Designing a minibinder against a bacterial EthD domain-containing protein

Our target is an EthD domain-containing protein from bacteria. The site we are looking at takes in one face of a helix, the stretch of chain that follows it, and a neighbouring strand.

Here is the target: MARALFLVLSNPADGRDDEYNKWYDEVHIRDVCEVPGVVSAQRYQVRPDVPPADVLPADGEAGDGRLPQRHLAVYELDDDPAKVFGEFITRVGDGRLPLSDTLDMSSVVMSVWEPGARWPA

And here is our starting binder, 70 residues long: NPEEKEERRKRMLMQLIRLFIREIIKDPDEAEELLYKLKQMKNPEELLKFFKEVAKEYFGFFIDELEKSD

The predicted pose of the binder on its target:
Amino acid sequence: MARALFLVLSNPADGRDDEYNKWYDEVHIRDVCEVPGVVSAQRYQVRPDVPPADVLPADGEAGDGRLPQRHLAVYELDDDPAKVFGEFITRVGDGRLPLSDTLDMSSVVMSVWEPGARWPA
Amino acid sequence: NPEEKEERRKRMLMQLIRLFIREIIKDPDEAEELLYKLKQMKNPEELLKFFKEVAKEYFGFFIDELEKSD
């Protein structure tokens, strides 16, 4: 059975890219995977050269269709996403899952995705 | 600076709870009421207590039960 996903888009604080990535890779994804119901984590980084800028709408800076975040973390879940998301928040709040100050919190977008059709089946 | 760190913790937790409410609470009137109440919270302890009550009341689960159930 396909798993629900917890997706997190974010950026480092200005000038702290190396610290952010080191913390994220070496600490953060392990901490999140300790939350009951989180099975795995995979990080991704945007390819700004795909699609090339010349095939995008030229109707302004914010109108080119690109997300402001350049980093994505994908977590597979094997429990109710609301429960898992809630436990994650609780652990941040009580200090069991500290967030680095190299993370720009204003950039953070979180979403839950349920599986749909798959090809090949 | 301890005061800046505490204020940052408050803002981080408030942002996460806001994201939870917007993603998980489907009724827009209920979500707006919860977001309004969220703004009234003054420190991380109040924020966490509020969030645990929301989880219990709206979803019928207690925070930390994930560790105790199989």
């Amino acid at each position: 059975m396909a798993r629900a996903l917890f997706l997190v888009l974010s950026n480092p604080a200005d000038g702290r890219d190396d610290e952010y990535n080191k913390w994220y890779d070496e600490v953060h994804i392990r901490d999140v995977c300790e939350v009951p119901g989180v099975v795995s984590a995979q990080r991704y980084q945007v390819r700004p050269d795909v699609p090339p800028a010349d095939v995008l709408p030229a109707d302004g800076e914010a109108g080119d269709g690109r997300l402001p975040q350049r980093h994505l973390a994908v977590y597979e879940l094997d429990d109710d996403p609301a429960k898992v998301f809630g436990e994650f928040i609780t652990r941040v709040g009580d200090g069991r899952l500290p967030l680095s100050d190299t993370l720009d919190m204003s950039s953070v977008v979180m979403s839950v995705w349920e599986p749909g059709a798959r090809w090949p089946a | 600076n301890p005061e800046e760190k505490e204020e940052r913790r408050k803002r981080m937790l408030m942002q996460l709870i806001r994201l939870f409410i917007r993603e998980i609470i489907k009724d827009p009137d209920e979500a707006e009421e919860l977001l309004y109440k969220l703004k009234q919270m003054k420190n991380p302890e109040e924020l966490l207590k509020f969030f645990k009550e929301v989880a219990k009341e709206y979803f019928g689960f207690f925070i930390d039960e994930l560790e105790k159930s199989d």

Nobody has measured binding here, so every structure and outcome you will see comes from a predictive model.

At the outset, the binder's helix 1 lies across target residues such as F85, I89, M105 and M110, while its helix 3 meets the target helix around G86 and G93. At each step, a script makes one or two mutations in the best design so far. Mutations are always in the binder, and I will say when a residue belongs to the target.

1. We begin with E23Q and L48P. E23 rests on target S111 and V112, hydrogen bonding to the V112 backbone, and L48 touches target G93 and D94. For this variant, predicted affinity falls relative to the start, which we keep. The model cannot place the binder reliably. Proline probably disturbs helix 3, although we cannot separate its effect from that of E23Q.

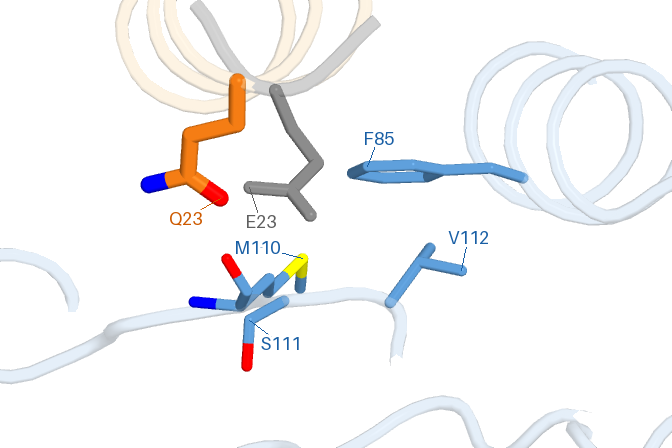
E23Q is overlaid on the earlier pose beside target F85, M110, S111 and V112, with the old side chain gray, the new one orange and target residues blue. In every panel, a dashed line is a polar contact in that particular model; the discussion ignores those that don't recur across predictions.

2. Here we examine Q15W and F51V, where Q15 contacts target M105 and F51 covers target G86 and I89. Predicted binding is greatly diminished, and we drop the pair. No dependable arrangement of the complex emerges. Tryptophan may be too bulky, valine may leave a gap, or both.

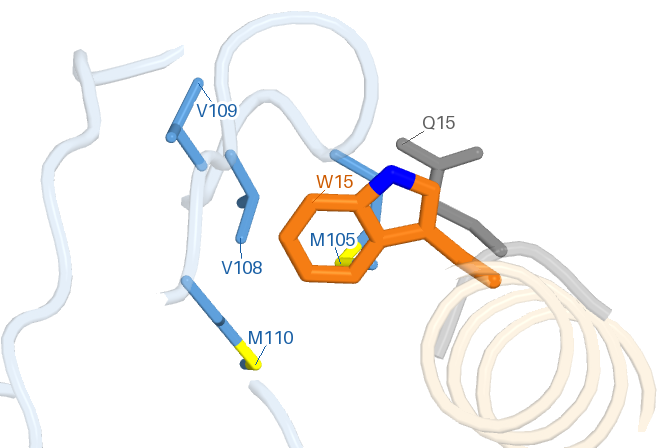
Q15W is laid onto the earlier pose near target M105, V108, V109 and M110.

3. I63L changes a loop residue with no lasting contact to the target. Computed against the best design so far, the outcome is positive for binding, and we carry it forward. L63 now lies against target G86. Glycine leaves the helix surface exposed, and leucine, branching farther from its backbone than isoleucine, may reach that surface more easily.

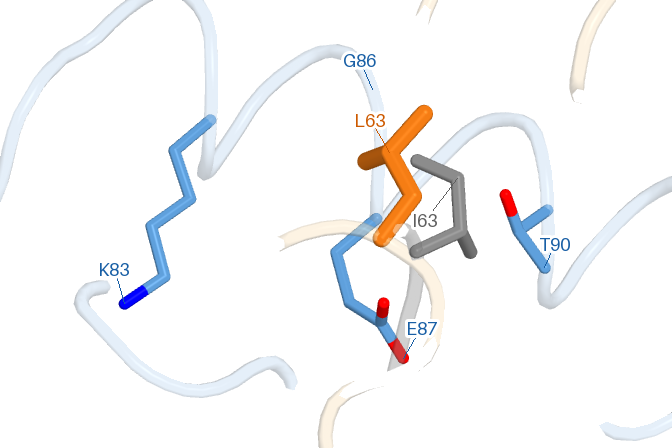
I63L is shown with target K83, G86, E87 and T90.

4. L48Y replaces the helix 3 leucine that sits on target G93 and D94. Checked in silico, it looks like a major downgrade, so leucine stays. The binder's placement becomes uncertain. A plausible reading is that a large, rigid ring cannot fit this close to the target helix.

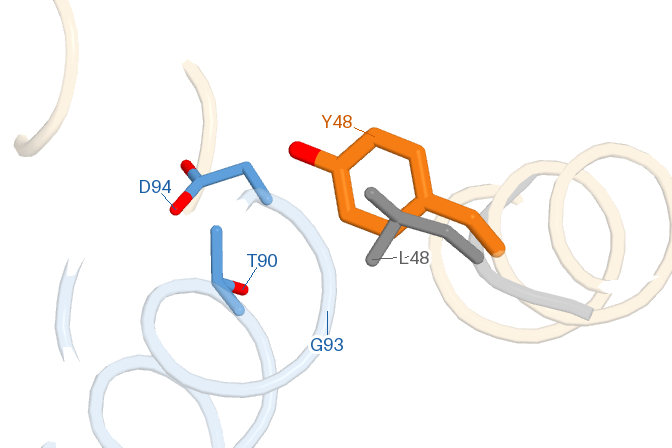
L48Y appears beside target T90, G93 and D94.

5. R8F alters a helix 1 arginine that leans on target D101. Under this mutation, modelled affinity moves downward, and we keep arginine. F8 reaches target L99 and M105, while binder L19 loses target V108. The new hydrophobic contacts apparently do not make up for removing a positive charge beside an aspartate.

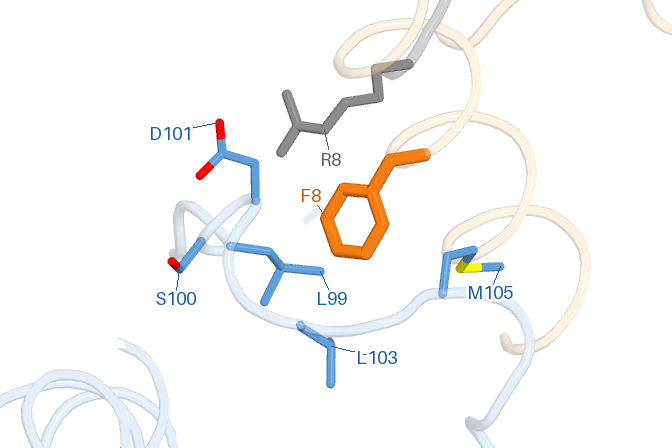
R8F is drawn with target L99, S100, D101, L103 and M105.

6. Consider F20Y with L66H. F20, in helix 1, covers target F85, G86 and I89, while loop residue L66 only grazes target R96. The pair improves predicted binding, and we adopt both. Y20 keeps the ring's contacts and adds a hydrogen bond to the backbone of target A82. H66 has no stable partner, and binder F61 picks up target K83. The hydrogen bond is an attractive explanation, but this step does not isolate it.

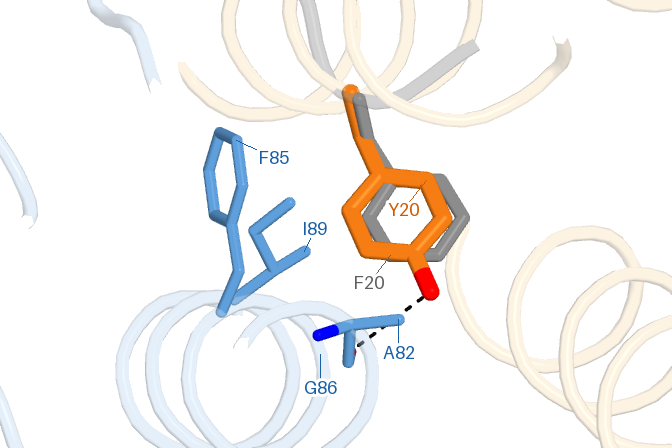
F20Y is shown against target A82, F85, G86 and I89.

7. M12L changes the helix 1 methionine lying on target L99 and M105. For this variant, predicted affinity falls sharply, so methionine remains. L12 touches the same residues and Y20 gains target A82, but L16 loses target M105 and I24 loses target F85. Perhaps branched leucine shifts the helix where flexible methionine settles in, though the contacts hardly explain so large a drop.

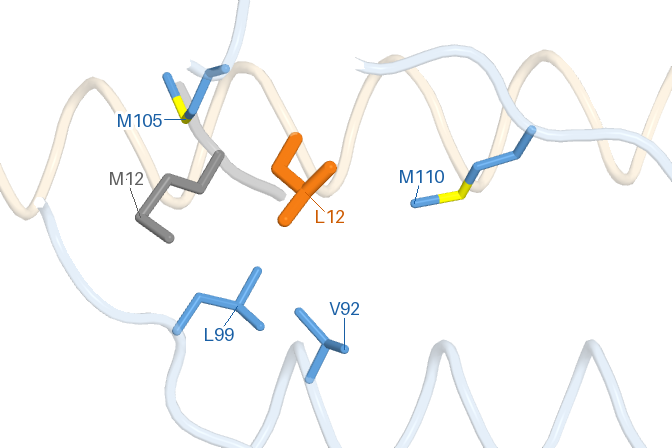
M12L appears among target V92, L99, M105 and M110.

8. Now we examine K52D and F59M in helix 3, where K52 brushes target T90 and F59 rests on target A82. Modelled binding is diminished, and neither is kept. D52 makes no lasting contact, and M59 touches target A82 and K83. Elsewhere, L48 loses target D94, F61 loses target K83, and D64 loses its salt bridge to target R96. Either mutation might be displacing helix 3 and the following loop.

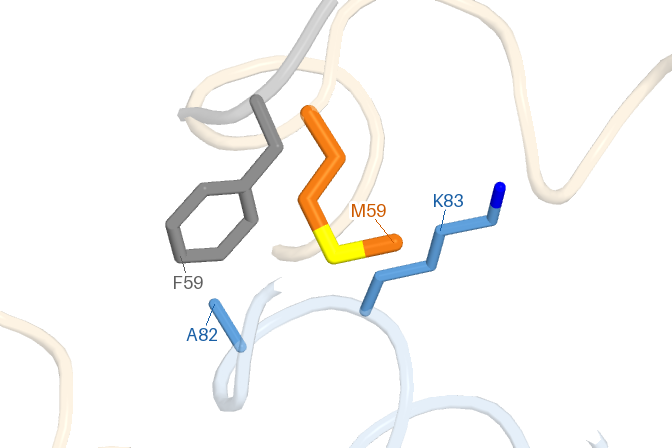
F59M is drawn beside target A82 and K83.

9. Next come F51Y and D64K. F51 sits on target G86 and I89. D64, in the loop, has a backbone hydrogen bond with target E87 and pairs with target R96, despite the like charge of target D94 nearby. The computed outcome is strongly negative for binding, and we discard both. The model finds no convincing way to dock this variant. Burying a hydroxyl could be costly, as could facing an arginine with a lysine.

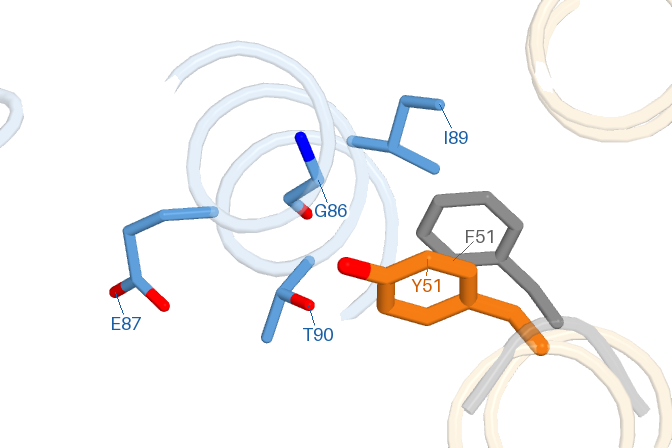
F51Y is shown with target G86, E87, I89 and T90.

10. R8Y and F61E replace residues touching target D101 and K83, respectively. In silico, this looks like a downgrade, and we leave it behind. Y8 hydrogen bonds to the backbone of target S100 and contacts target D101 and M105. E61 finds no steady partner, and the salt bridge from D64 to target R96 disappears. These losses may outweigh the gains. Notice that placing glutamate near lysine does not guarantee an ion pair.

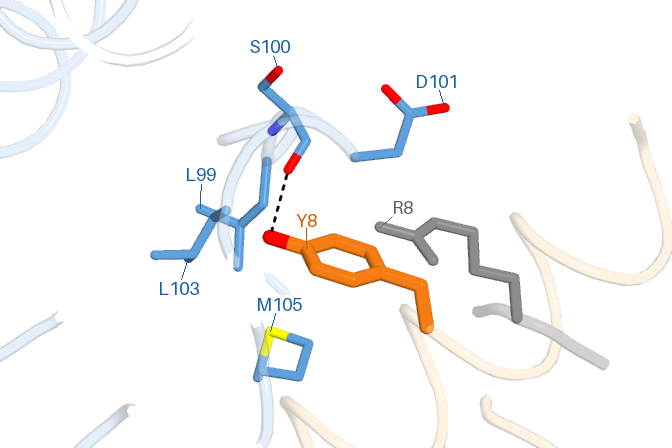
R8Y appears with target L99, S100, D101, L103 and M105.

11. L13V shortens a helix 1 residue that meets target G93. Under this mutation, expected affinity moves downward, so we retain leucine. V13 touches target V92 as well as G93, and Y20 gains target A82, but I24 loses target F85. Valine is less comfortable in helices, which may matter more than its extra contact.

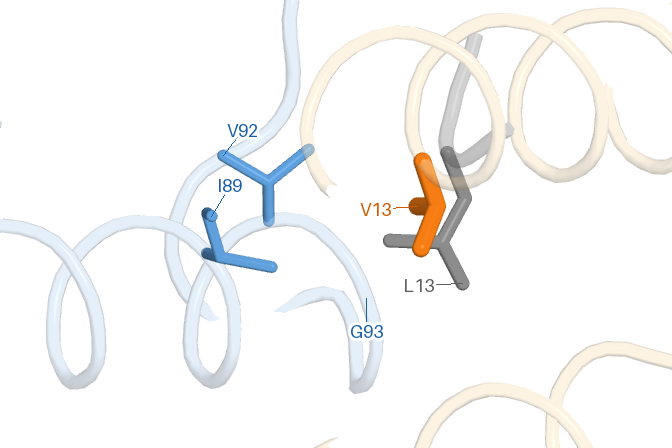
L13V is drawn near target I89, V92 and G93.

12. Consider R9K with L48M. R9, in helix 1, hydrogen bonds to the backbone of target G93, and L48 lies on target G93 and D94. Together they improve modelled binding, giving a new best design so far. K9 preserves the hydrogen bond and also rests against that glycine. M48 contacts target I89 and G93, and Y20 gains target A82. Flexible methionine may reach a more hydrophobic patch, but either mutation could be responsible.

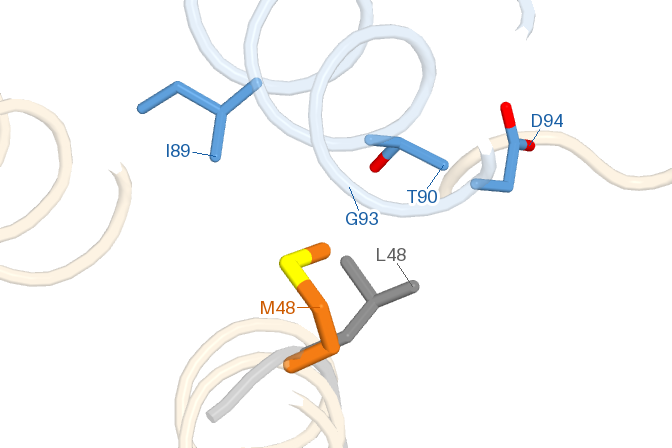
L48M is shown beside target I89, T90, G93 and D94.

13. R11N changes a helix 1 residue with no regular partner on the target. Predicted affinity stays about level, and we keep arginine. N11 is likewise out of contact, which probably explains the tolerance, although Q15 loses a hydrogen bond to the backbone of target V108.

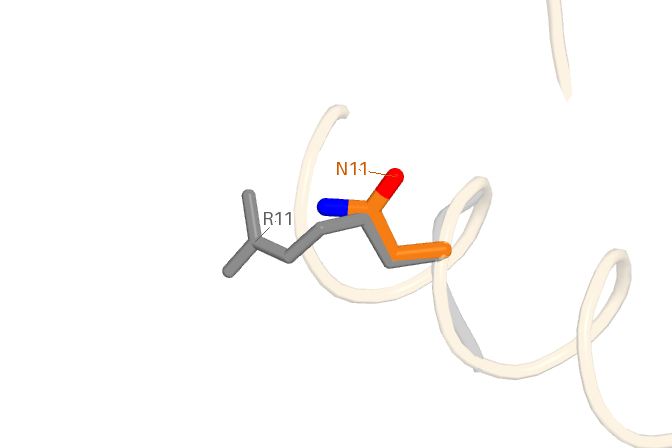
R11N is shown with no target residue close enough to draw.

14. Here we examine R8M and Q15K. R8 now only skims target D101, while Q15 touches target M105 and hydrogen bonds to the backbone of target V108. Predicted binding is diminished, and we pass over both. M8 rests on target D101, and K15 preserves the glutamine's interactions. Along helix 1, L13 gains target V92 and L19 trades target V108 for F85, while M12 loses target V92 and L16 loses target M105. That reshuffling suggests a less well seated helix.

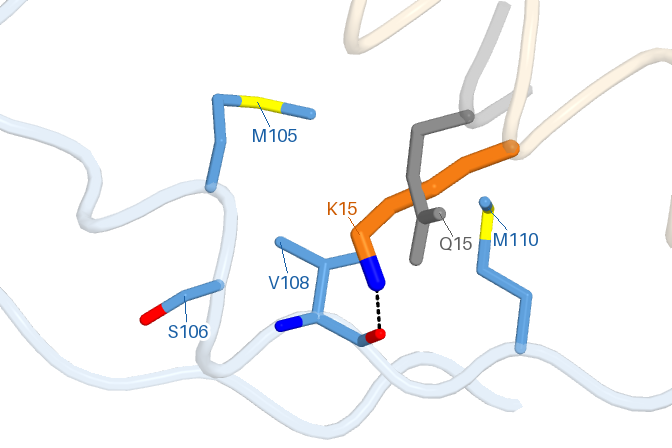
Q15K appears with target M105, S106, V108 and M110.

15. L19S puts a small polar residue where leucine, in helix 1, contacts target V108 and M110. The computed outcome is roughly flat for binding, and leucine stays. S19 still touches target M110, and Q15 gains a hydrogen bond to the backbone of target M105. Meanwhile, L13 loses target G93, and L16 loses target F88 and M105. The added hydrogen bond may offset the lost packing.

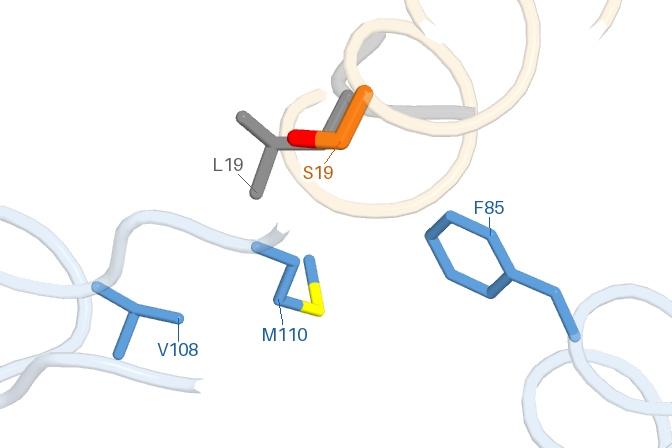
L19S is drawn beside target F85, V108 and M110.

16. L16R changes the helix 1 leucine touching target F88, I89, V92, M105 and M110. Checked in silico, it looks like a severe downgrade, and we reject it. No trustworthy bound position remains. The likely reason is the cost of taking a charge out of water and surrounding it with hydrophobic side chains.

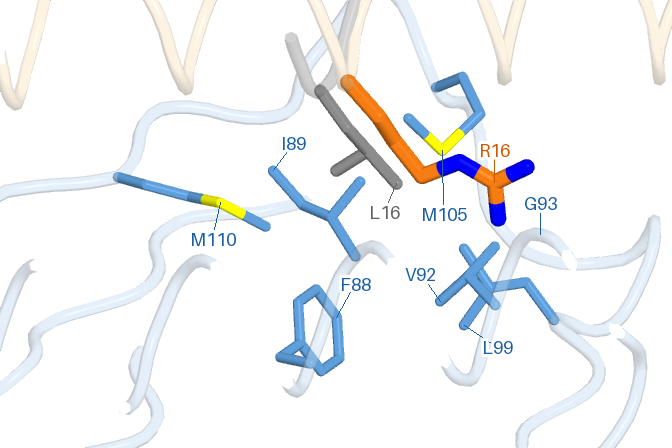
L16R is overlaid on the earlier pose among target F88, I89, V92, M105 and M110.

17. K5M and E33A alter residues in helices 1 and 2, neither in sustained contact with the target. Under this pair, predicted affinity hardly moves, and the best design so far stands. The replacements also stay clear of the target, presumably leaving them little influence.

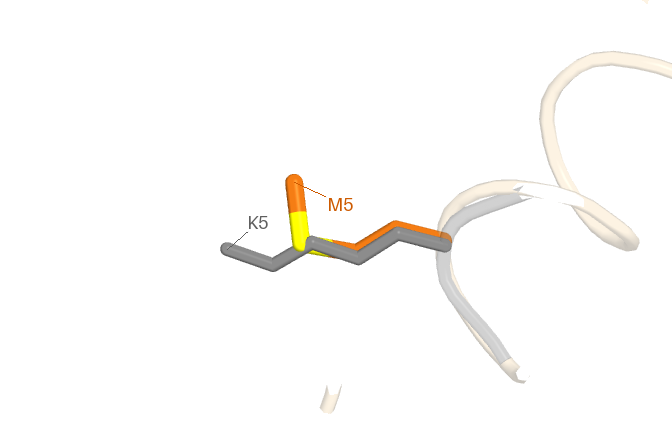
K5M is shown without target residues, as none is near enough to draw.

18. Consider M48S with D64K. M48 covers target I89 and G93. D64 touches target T90 and forms a salt bridge with target R96, while sitting near the acidic target residues E87 and D94. The pair greatly worsens predicted binding and is set aside. S48 scarcely reaches target G93, K64 has no stable contact, and target V92 passes from binder M12 to L13. Lost packing and the lost salt bridge could each contribute.

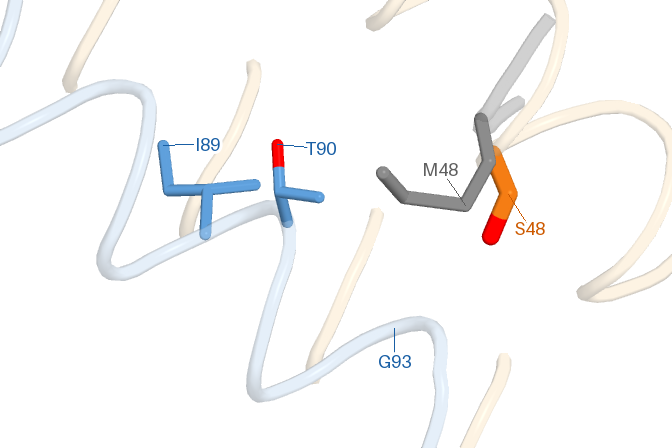
M48S appears near target I89, T90 and G93.

19. We turn to L16E and F51Y. L16 nestles among target F88, I89, V92, M105 and M110, and F51 lies over target G86 and I89. For this variant, predicted affinity falls steeply, and we take neither mutation. The model cannot settle on a bound structure. A buried charge at position 16 would fit what we see with arginine, though tyrosine may add its own penalty.

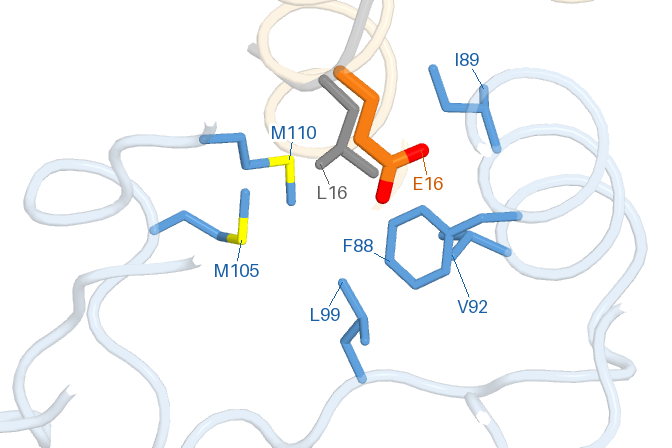
L16E is laid onto the earlier pose among target F88, I89, V92, L99, M105 and M110.

The best design overall comes from step 12. It carries R9K, F20Y, L48M, I63L and L66H, its interface is modelled with confidence, and it is predicted to bind far better than the start.

Here is its sequence: NPEEKEERKKRMLMQLIRLYIREIIKDPDEAEELLYKLKQMKNPEELMKFFKEVAKEYFGFFLDEHEKSD

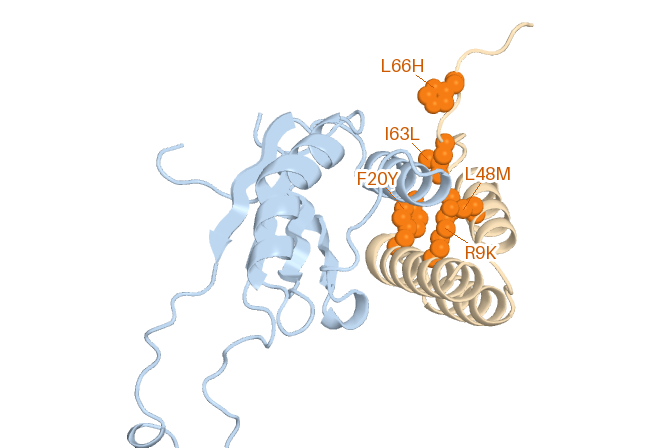
The whole final complex shows the target in pale blue and the binder in pale orange, with side chains that differ from the start as orange spheres.

So what does this target want? The predictions favor a hydrophobic core on binder helix 1, with leucine at 16 among target F88, I89, V92, M105 and M110, methionine at 12 by target L99, and leucine at 13 over target G93. Around that core, K9, Q15, Y20 and E23 hydrogen bond to the target's backbone, although no step isolates their individual worth.

Along the target helix, the predictions favor close nonpolar packing over G86, I89 and G93, supplied by binder M48, F51 and L63, with binder F59 and F61 near target A82 and binder D64 paired with target R96. Of these preferences, only leucine at 63 is shown by a single mutation. Binder positions 5, 11, 19 and 33 tolerate the replacements tried.

The predictions argue against a charge at binder position 16, leucine at 12, valine at 13, tyrosine at 48, and hydrophobic substitutes for R8. With less certainty, because these mutations come in pairs, they also disfavor proline or serine at 48, valine or tyrosine at 51, and lysine at 64.